The target is the flagellar protein FliT from Bacillaceae.

Target sequence: MSKIKSLFLATKTLADHLSRELPKGLDERDEYIIAVEDYLQSRDRLLKEILREKPSFSETERKLGMEVLGMNKKIEEQMEKIQSAISADIRALKKKRKTGQRYENPYEAQPLMVCFSIAKNR

Starting minibinder: MKALRKIRKAAMKIYEAAEEKLEELEEEEEEEEEDEEEREERKERREAAKKIRSQAQILLLIVNAIILNMILRRILGLA

Co-folded model of the target and the binder:
């Protein structure tokens, strides 16, 4: 199987995984995110092999690469939704924790998400 | 690319801080005798730290996905 076809299949598997709803339980959530990490690592390895081999792509292989780019956009969007859901959970926890007082969270990630949008859209 | 590296570094700092907090809370649990209120507060802090760790983790994965997309575009000649 060509490396670009393998990349396409791995990308589809990742996209299918991300179509599942983020679990509510903390342990199940960790497992969900670890699976995302594993899928991304597999894609990274395949991409490094493609770079090293520098293959000539057939027209079919180039079309598969273009499909991967399309799925990548959706994958990024879904992962941003997951990040937003986690941020909302953190904000809700602060509110529940103290009536009338705020729990300081120095790890606010929302400014970083704005930076991602700017860098991506450059 | 420089902005992505700064974002990755900040997310790694957040991840590491959350891990250190979880480790501290585990050590406090091994210390003696706490009443029910202290136990509940520690559980809530542990849950918050786990959520922050997950947030940092997903941010790192988003950076990886963006970089992969940039490299693939270059390989396909789309720059």

None of these binders has been made or assayed, so every structure and outcome is a computed prediction.

## Mutant 1

Mutant: p.Ile58Tyr, p.Asn69Phe and p.Ile71Leu; predicted classification: strongly affinity-reducing. The binder docks differently. On its second helix, residue 58 leaves FliT's Met79, Ile82 and Gln83 for Ile33, Ile34 and Glu37. Binder Phe69 trades a hydrogen bond to target Asn72 for broad packing, and binder Leu71 keeps target Leu51 but loses Leu47. The three effects cannot be separated here, and the starting design remains the incumbent.

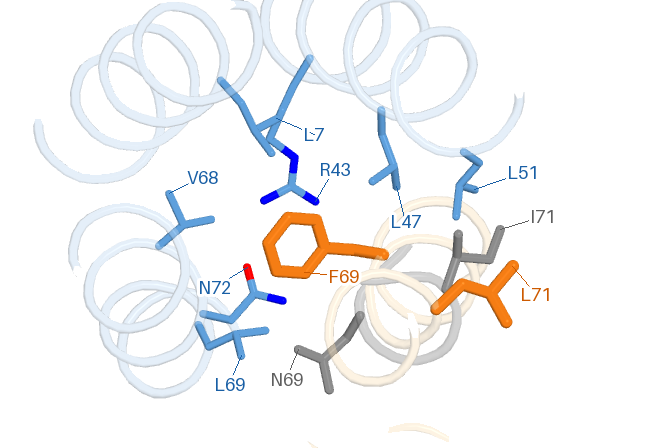
Mutations p.Asn69Phe and p.Ile71Leu, with old side chains gray, new ones orange, and target residues including Leu47, Leu51 and Asn72 blue. Here and below, any dashes link polar atoms that lie close in one sampled model; the discussion ignores those that don't recur across predictions.

## Mutant 2

According to the prediction, p.Glu47Pro makes the binder worse at holding FliT. Both side chains rest against target Leu26, so the contacts do not explain the loss. Proline lacks a backbone amide hydrogen and may disturb the binder's second helix.

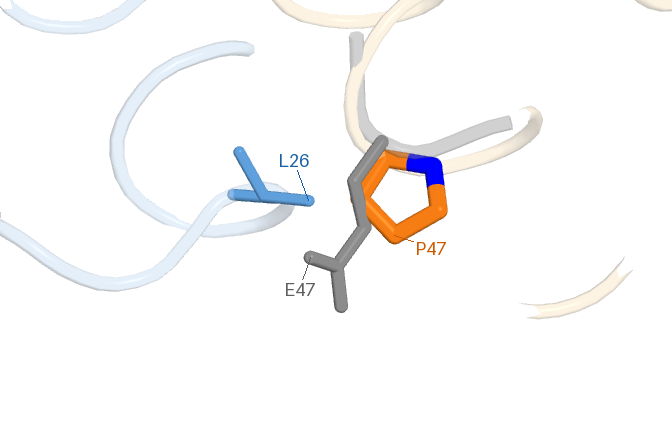
Mutation p.Glu47Pro beside target Leu26.

## Mutant 3

Modelling p.Gln55Glu suggests essentially unchanged binding. Glutamate keeps the glutamine's hydrogen bond to target Ser87 and its packing against Ile86, Ile90 and Ala109, and adds a hydrogen bond to target Gln83. The site apparently tolerates a charge on a side chain of similar shape. The mutation is not adopted here.

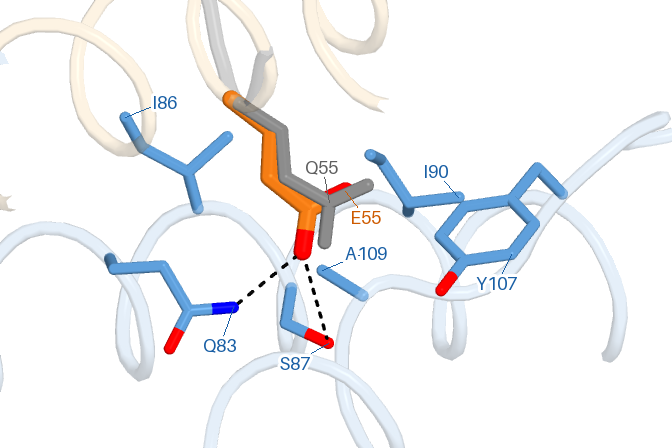
Mutation p.Gln55Glu among target Gln83, Ser87, Ile90 and Ala109.

## Mutant 4

With p.Leu61Lys, the binder is expected to bind more weakly than the incumbent. The leucine, on the second helix, lies against target Val36, Glu37 and Leu40. Lysine instead forms a salt bridge with that glutamate, in a different binding orientation. The ion pair probably cannot repay the lost hydrophobic packing.

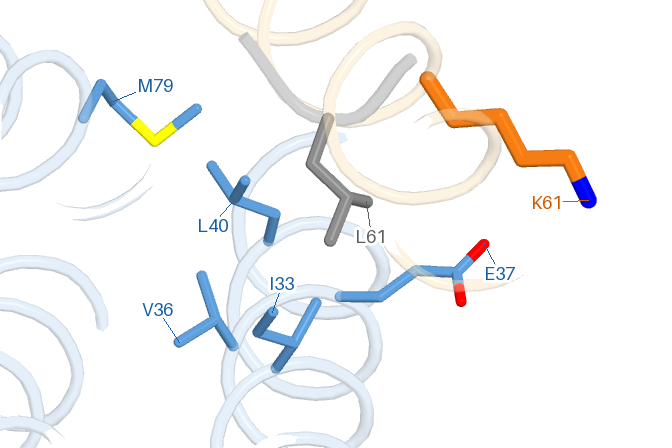
Mutation p.Leu61Lys near target Val36, Glu37 and Leu40.

## Mutant 5

The combination of p.Lys51Tyr, p.Gln55Leu and p.Leu76Phe is computed to be affinity-reducing. Binder residue 51 loses target Leu93, and binder Leu55 cannot hydrogen-bond to target Ser87. Near the end of the second helix, Phe76 reaches target Ile4 but gives up Leu69 and the backbone hydrogen bond to Arg62. Any of these losses could contribute.

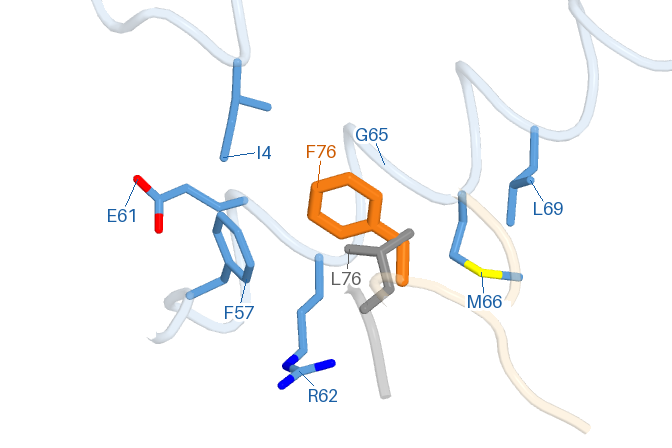
Mutation p.Leu76Phe with target Ile4, Phe57, Arg62 and Leu69.

## Mutant 6

The prediction is that p.Ile58Leu makes the binder far worse at holding FliT. Isoleucine sits against target Met79, Ile82 and Gln83, whereas leucine meets only target Ile33 in a rearranged complex. Since the two are isomers, shape is the likely issue: branching at the beta carbon may fit this surface in a way that branching farther out does not.

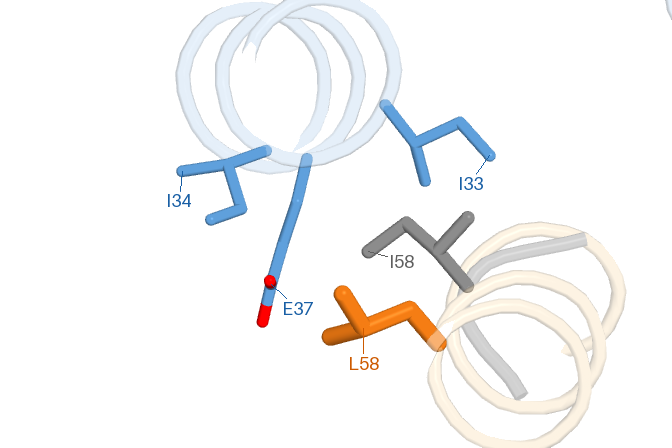
Mutation p.Ile58Leu near target Ile33, Ile34 and Glu37, with the old binder superposed on the new pose.

## Mutant 7

Modelling p.Glu41Lys, p.Ala65Ser and p.Leu76Val suggests poorer binding. Binder residue 41 stays peripheral, and Ser65 gains a hydrogen bond to target Glu76. The binder's shorter Val76 retains the backbone bond to target Arg62 but no longer reaches Phe57 or Leu69. Its first helix also loses packing against target Leu112, Cys115 and Phe116. Together these losses may outweigh the new bond.

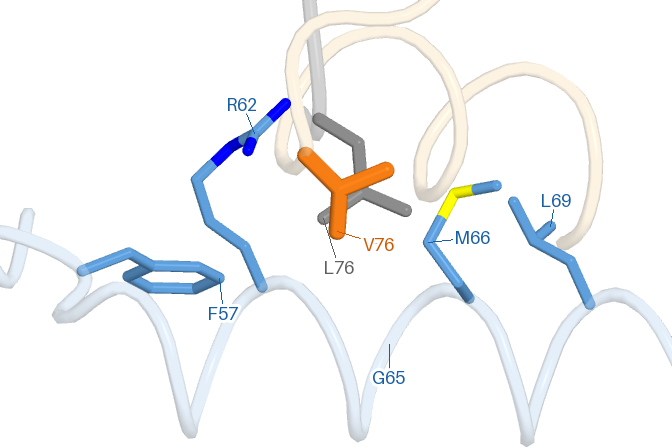
Mutation p.Leu76Val with target Phe57, Arg62, Gly65 and Leu69.

## Mutant 8

Carrying p.Leu4Gln, p.Glu47Phe and p.Lys51Phe, this binder is predicted to bind more weakly than the incumbent. Residue 4, on its first helix, still only grazes target Ala119, and its Phe47 still meets target Leu26. Binder Phe51 misses target Leu93, as tyrosine did, while binder Gln55 loses target Ile86 and Ala109. A rigid ring may suit position 51 poorly, though it is not tested alone.

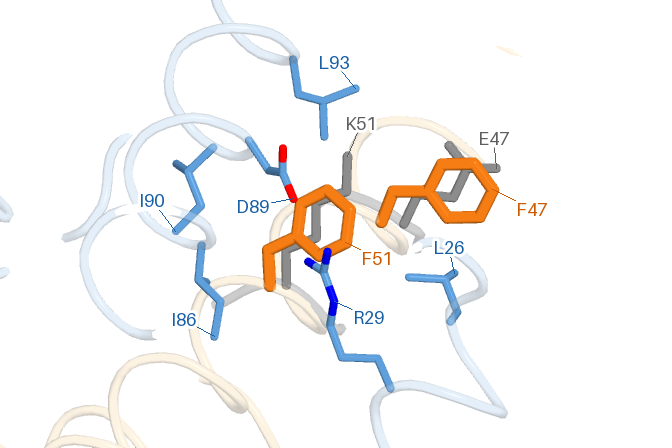
Mutations p.Lys51Phe and p.Glu47Phe near target Leu26, Asp89, Ile90 and Leu93.

## Mutant 9

Mutant: p.Gln55Ile; predicted classification: affinity-reducing. Isoleucine touches target Ile86, Ser87 and Ile90, but the hydrogen bond to the serine disappears, along with contact to target Gln83 and Ala109. Taken with the tolerated glutamate and the weaker leucine-containing mutant, this suggests that binder position 55 needs a polar tip.

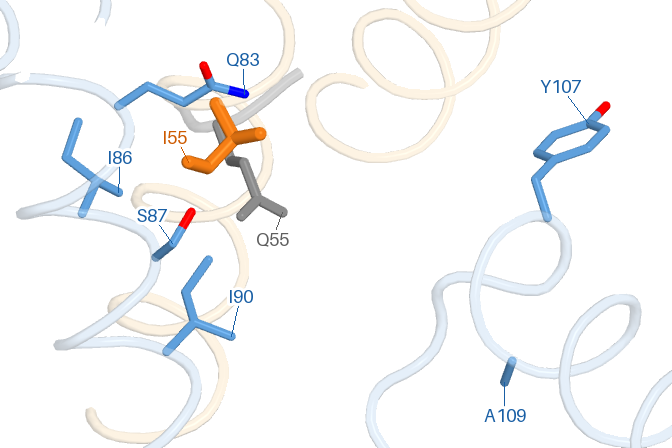
Mutation p.Gln55Ile among target Gln83, Ile86, Ser87 and Ile90.

## Mutant 10

According to the prediction, p.Glu44Arg, p.Arg53Ile and p.Ile66Leu greatly weaken the binder's hold. Salt bridges vanish between binder residue 44 and target Arg97, and between binder residue 53 and target Asp30, and neither replacement finds a lasting partner. Binder Leu66 makes fuller contact with target Glu76, apparently too little compensation for these losses and others elsewhere.

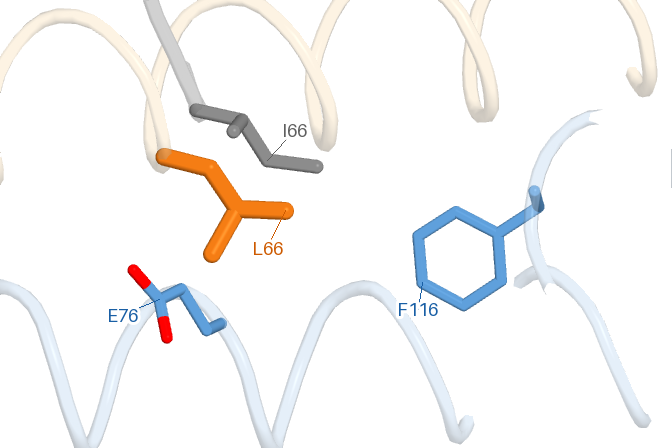
Mutation p.Ile66Leu with target Glu76 and Phe116.

## Mutant 11

Modelling p.Ile58Tyr alone suggests much poorer binding. Tyrosine keeps target Ile82 and reaches Ile33 but loses Met79 and Gln83. The binder shifts, and its first helix sheds contacts with target Tyr107, Leu112 and Phe116. The ring probably cannot fit where isoleucine does, which could be enough to account for the first mutant's result.

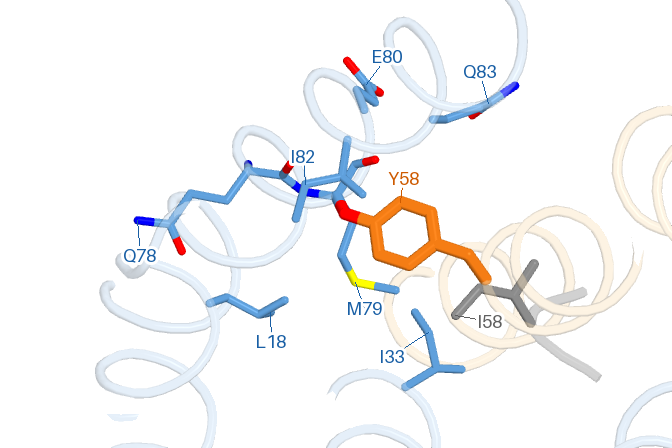
Mutation p.Ile58Tyr among target Ile33, Met79, Ile82 and Gln83.

## Mutant 12

With p.Ala3Gln, p.Glu41Ile and p.Leu68Ile, computed binding is weaker than the incumbent's. Binder positions 3 and 41 lose what were only glancing contacts. Binder Ile68 keeps target Arg43 and Leu47 and adds Asp44, while binder Ala10 parts from target Leu112. These modest changes offer no clear explanation.

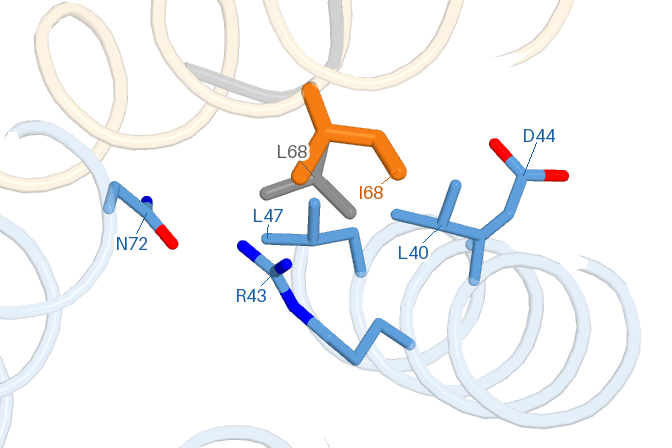
Mutation p.Leu68Ile beside target Arg43, Asp44 and Leu47.

## Mutant 13

Together, p.Leu4Tyr, p.Glu47Arg and p.Leu61Asp are predicted to be strongly affinity-reducing. The binder sits differently, with neither its Tyr4 nor its Arg47 consistently engaged. Its Asp61 replaces leucine's packing with a negative charge close to target Glu37. Repulsion and lost hydrophobic contact are plausible causes, although the accompanying mutations may share the blame.

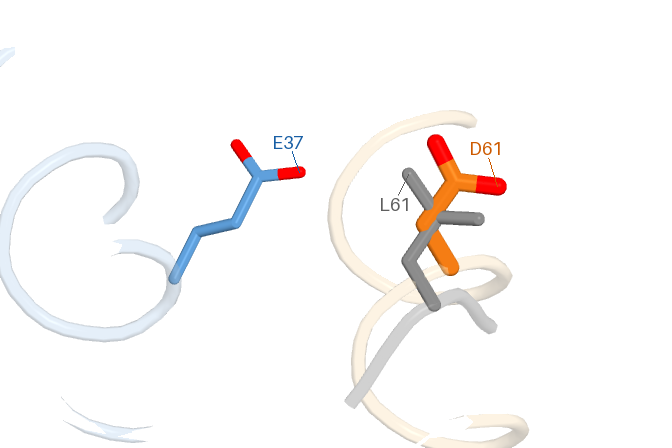
Mutation p.Leu61Asp near target Glu37, with the old binder superposed on the new pose.

## Mutant 14

In the prediction, p.Glu44Asp, p.Ile58Leu and p.Leu68Tyr leave the binder far worse at holding FliT. The binder shifts, its shorter Asp44 forms no bridge to target Arg97, and its Leu58 has no stable contact. Binder Tyr68 keeps target Leu47 but exchanges Arg43 for Asp44. Leucine at 58 is already very costly alone, making it the leading suspect.

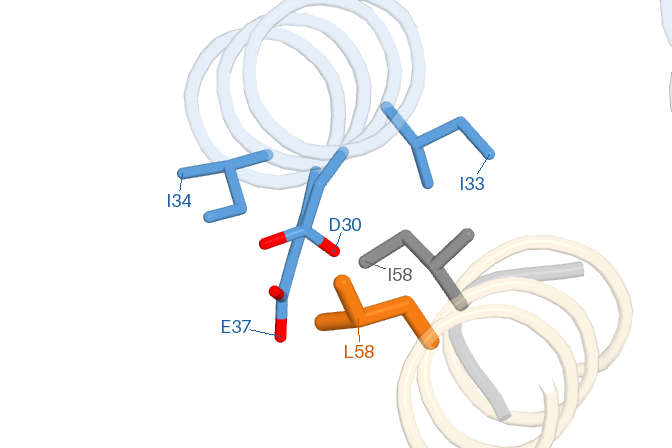
Mutation p.Ile58Leu with target Asp30, Ile33, Ile34 and Glu37, the old binder overlaid on the new pose.

## Mutant 15

Modelling p.Arg53Lys, p.Ile58Val and p.Ile71Phe suggests poorer binding. Binder Lys53 keeps the charge but loses the salt bridge to target Asp30. Binder Val58 holds target Ile82 and Gln83 and adds Ile33, yet loses Met79, while binder Phe71 retains target Leu47 and Leu51. The penalty is smaller than with leucine or tyrosine at 58, which fits a preference for beta branching without proving it. The starting design is still the incumbent.

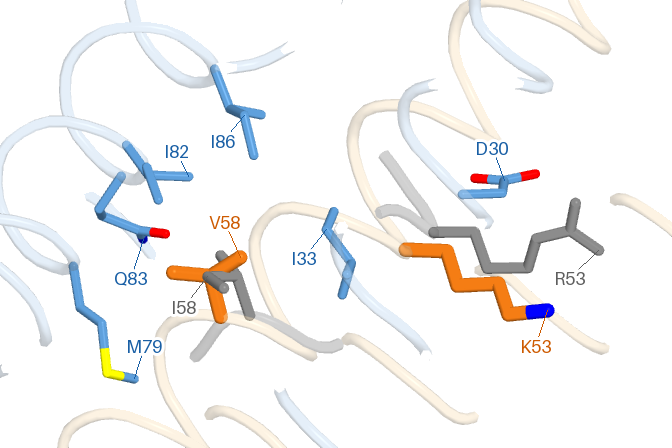
Mutations p.Ile58Val and p.Arg53Lys with target Asp30, Ile33, Met79 and Ile82.

## Mutant 16

With p.Leu61Phe, the binder is predicted to bind more strongly than the incumbent. The ring preserves leucine's contacts with target Val36, Glu37 and Leu40 and extends to Ile33 and Met79. It probably covers this largely hydrophobic patch more completely, consistent with the poor showing of charged replacements.

Elsewhere, binder Leu4 gains target Phe116 and binder Gln55 loses target Ile86. Target Asn72 exchanges its hydrogen bond with binder Asn69 for a backbone bond with Ala65 and packing against Leu68. This mutant becomes the incumbent, carrying Phe61 forward.

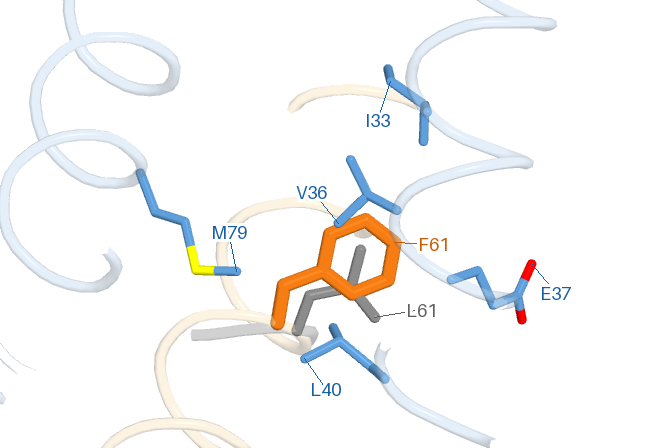
Mutation p.Leu61Phe among target Ile33, Val36, Glu37, Leu40 and Met79.

## Mutant 17

Mutant: p.Ala48Glu, p.Lys51Met and p.Gln55Glu; predicted classification against the Phe61 incumbent: affinity-enhancing. Where binder Ala48 only brushes target Leu93, glutamate lies along Leu93 and Lys94 and forms a salt bridge with Arg97. Binder Met51 keeps target Leu26, Asp89 and Ile90 but loses Leu93, as the aromatic replacements did, so that loss need not prevent an improvement. Binder Glu55 hydrogen-bonds to target Gln83 instead of Ser87, and binder Lys50 gains a salt bridge to target Asp27.

An acid at 48 facing a basic stretch of FliT is an attractive explanation, particularly as p.Gln55Glu alone is neutral in the starting design. No mutant isolates it, however, so the credit belongs to the group. All three are kept.

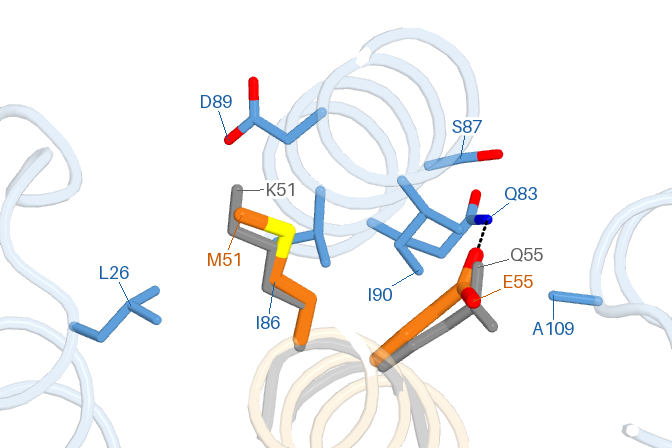
Mutations p.Lys51Met and p.Gln55Glu with target Leu26, Gln83, Ser87, Asp89 and Ile90.

## The final design and what FliT favors

The best design is mutant 17, which differs from the start by p.Ala48Glu, p.Lys51Met, p.Gln55Glu and p.Leu61Phe. Its predicted binding is far better than the starting design's, and its interface is modelled with confidence.

Final sequence: MKALRKIRKAAMKIYEAAEEKLEELEEEEEEEEEDEEEREERKERREEAKMIRSEAQILLFIVNAIILNMILRRILGLA

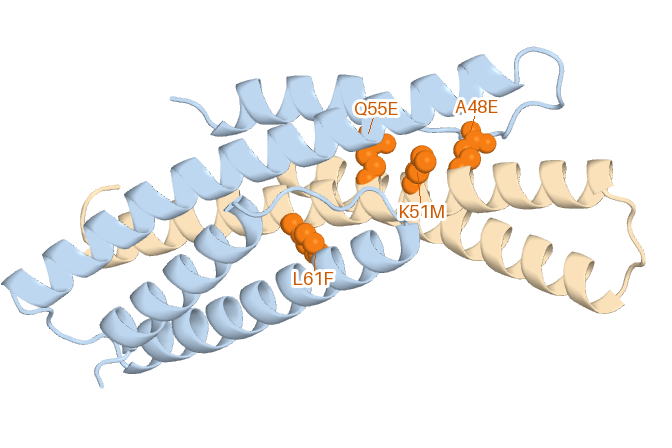
The final complex, with FliT pale blue, the binder pale orange and the side chains that differ from the start as orange spheres.

The predictions favor a closely fitted hydrophobic center on the binder's second helix. They prefer isoleucine at 58, against target Met79, Ile82 and Gln83, and phenylalanine at 61, spanning target Ile33, Val36, Leu40 and Met79. Binder position 55 does best with a side chain that can hydrogen-bond to target Gln83 or Ser87, either glutamine or glutamate. Single mutations support all three preferences.

Around that center the evidence comes from combinations and is less certain. It favors binder Glu48 facing target Arg97, together with binder Met51, and binder Arg53 paired with target Asp30. It also supports keeping the binder's aliphatic Leu68, Ile71 and Leu76 against the FliT surface formed by Leu47, Leu51, Phe57 and Leu69. On the first helix, binder Ile7, Ala10 and Ile14 cover target Tyr107, Leu112 and Phe116, contacts that many of the weaker mutants partly lose.

The models argue against leucine or tyrosine at binder position 58, a charge at 61, a purely aliphatic side chain at 55 and proline at 47. Even a conservative substitution can carry a large predicted cost at the center of this interface, and a new salt bridge seems unhelpful when it comes at the expense of hydrophobic packing.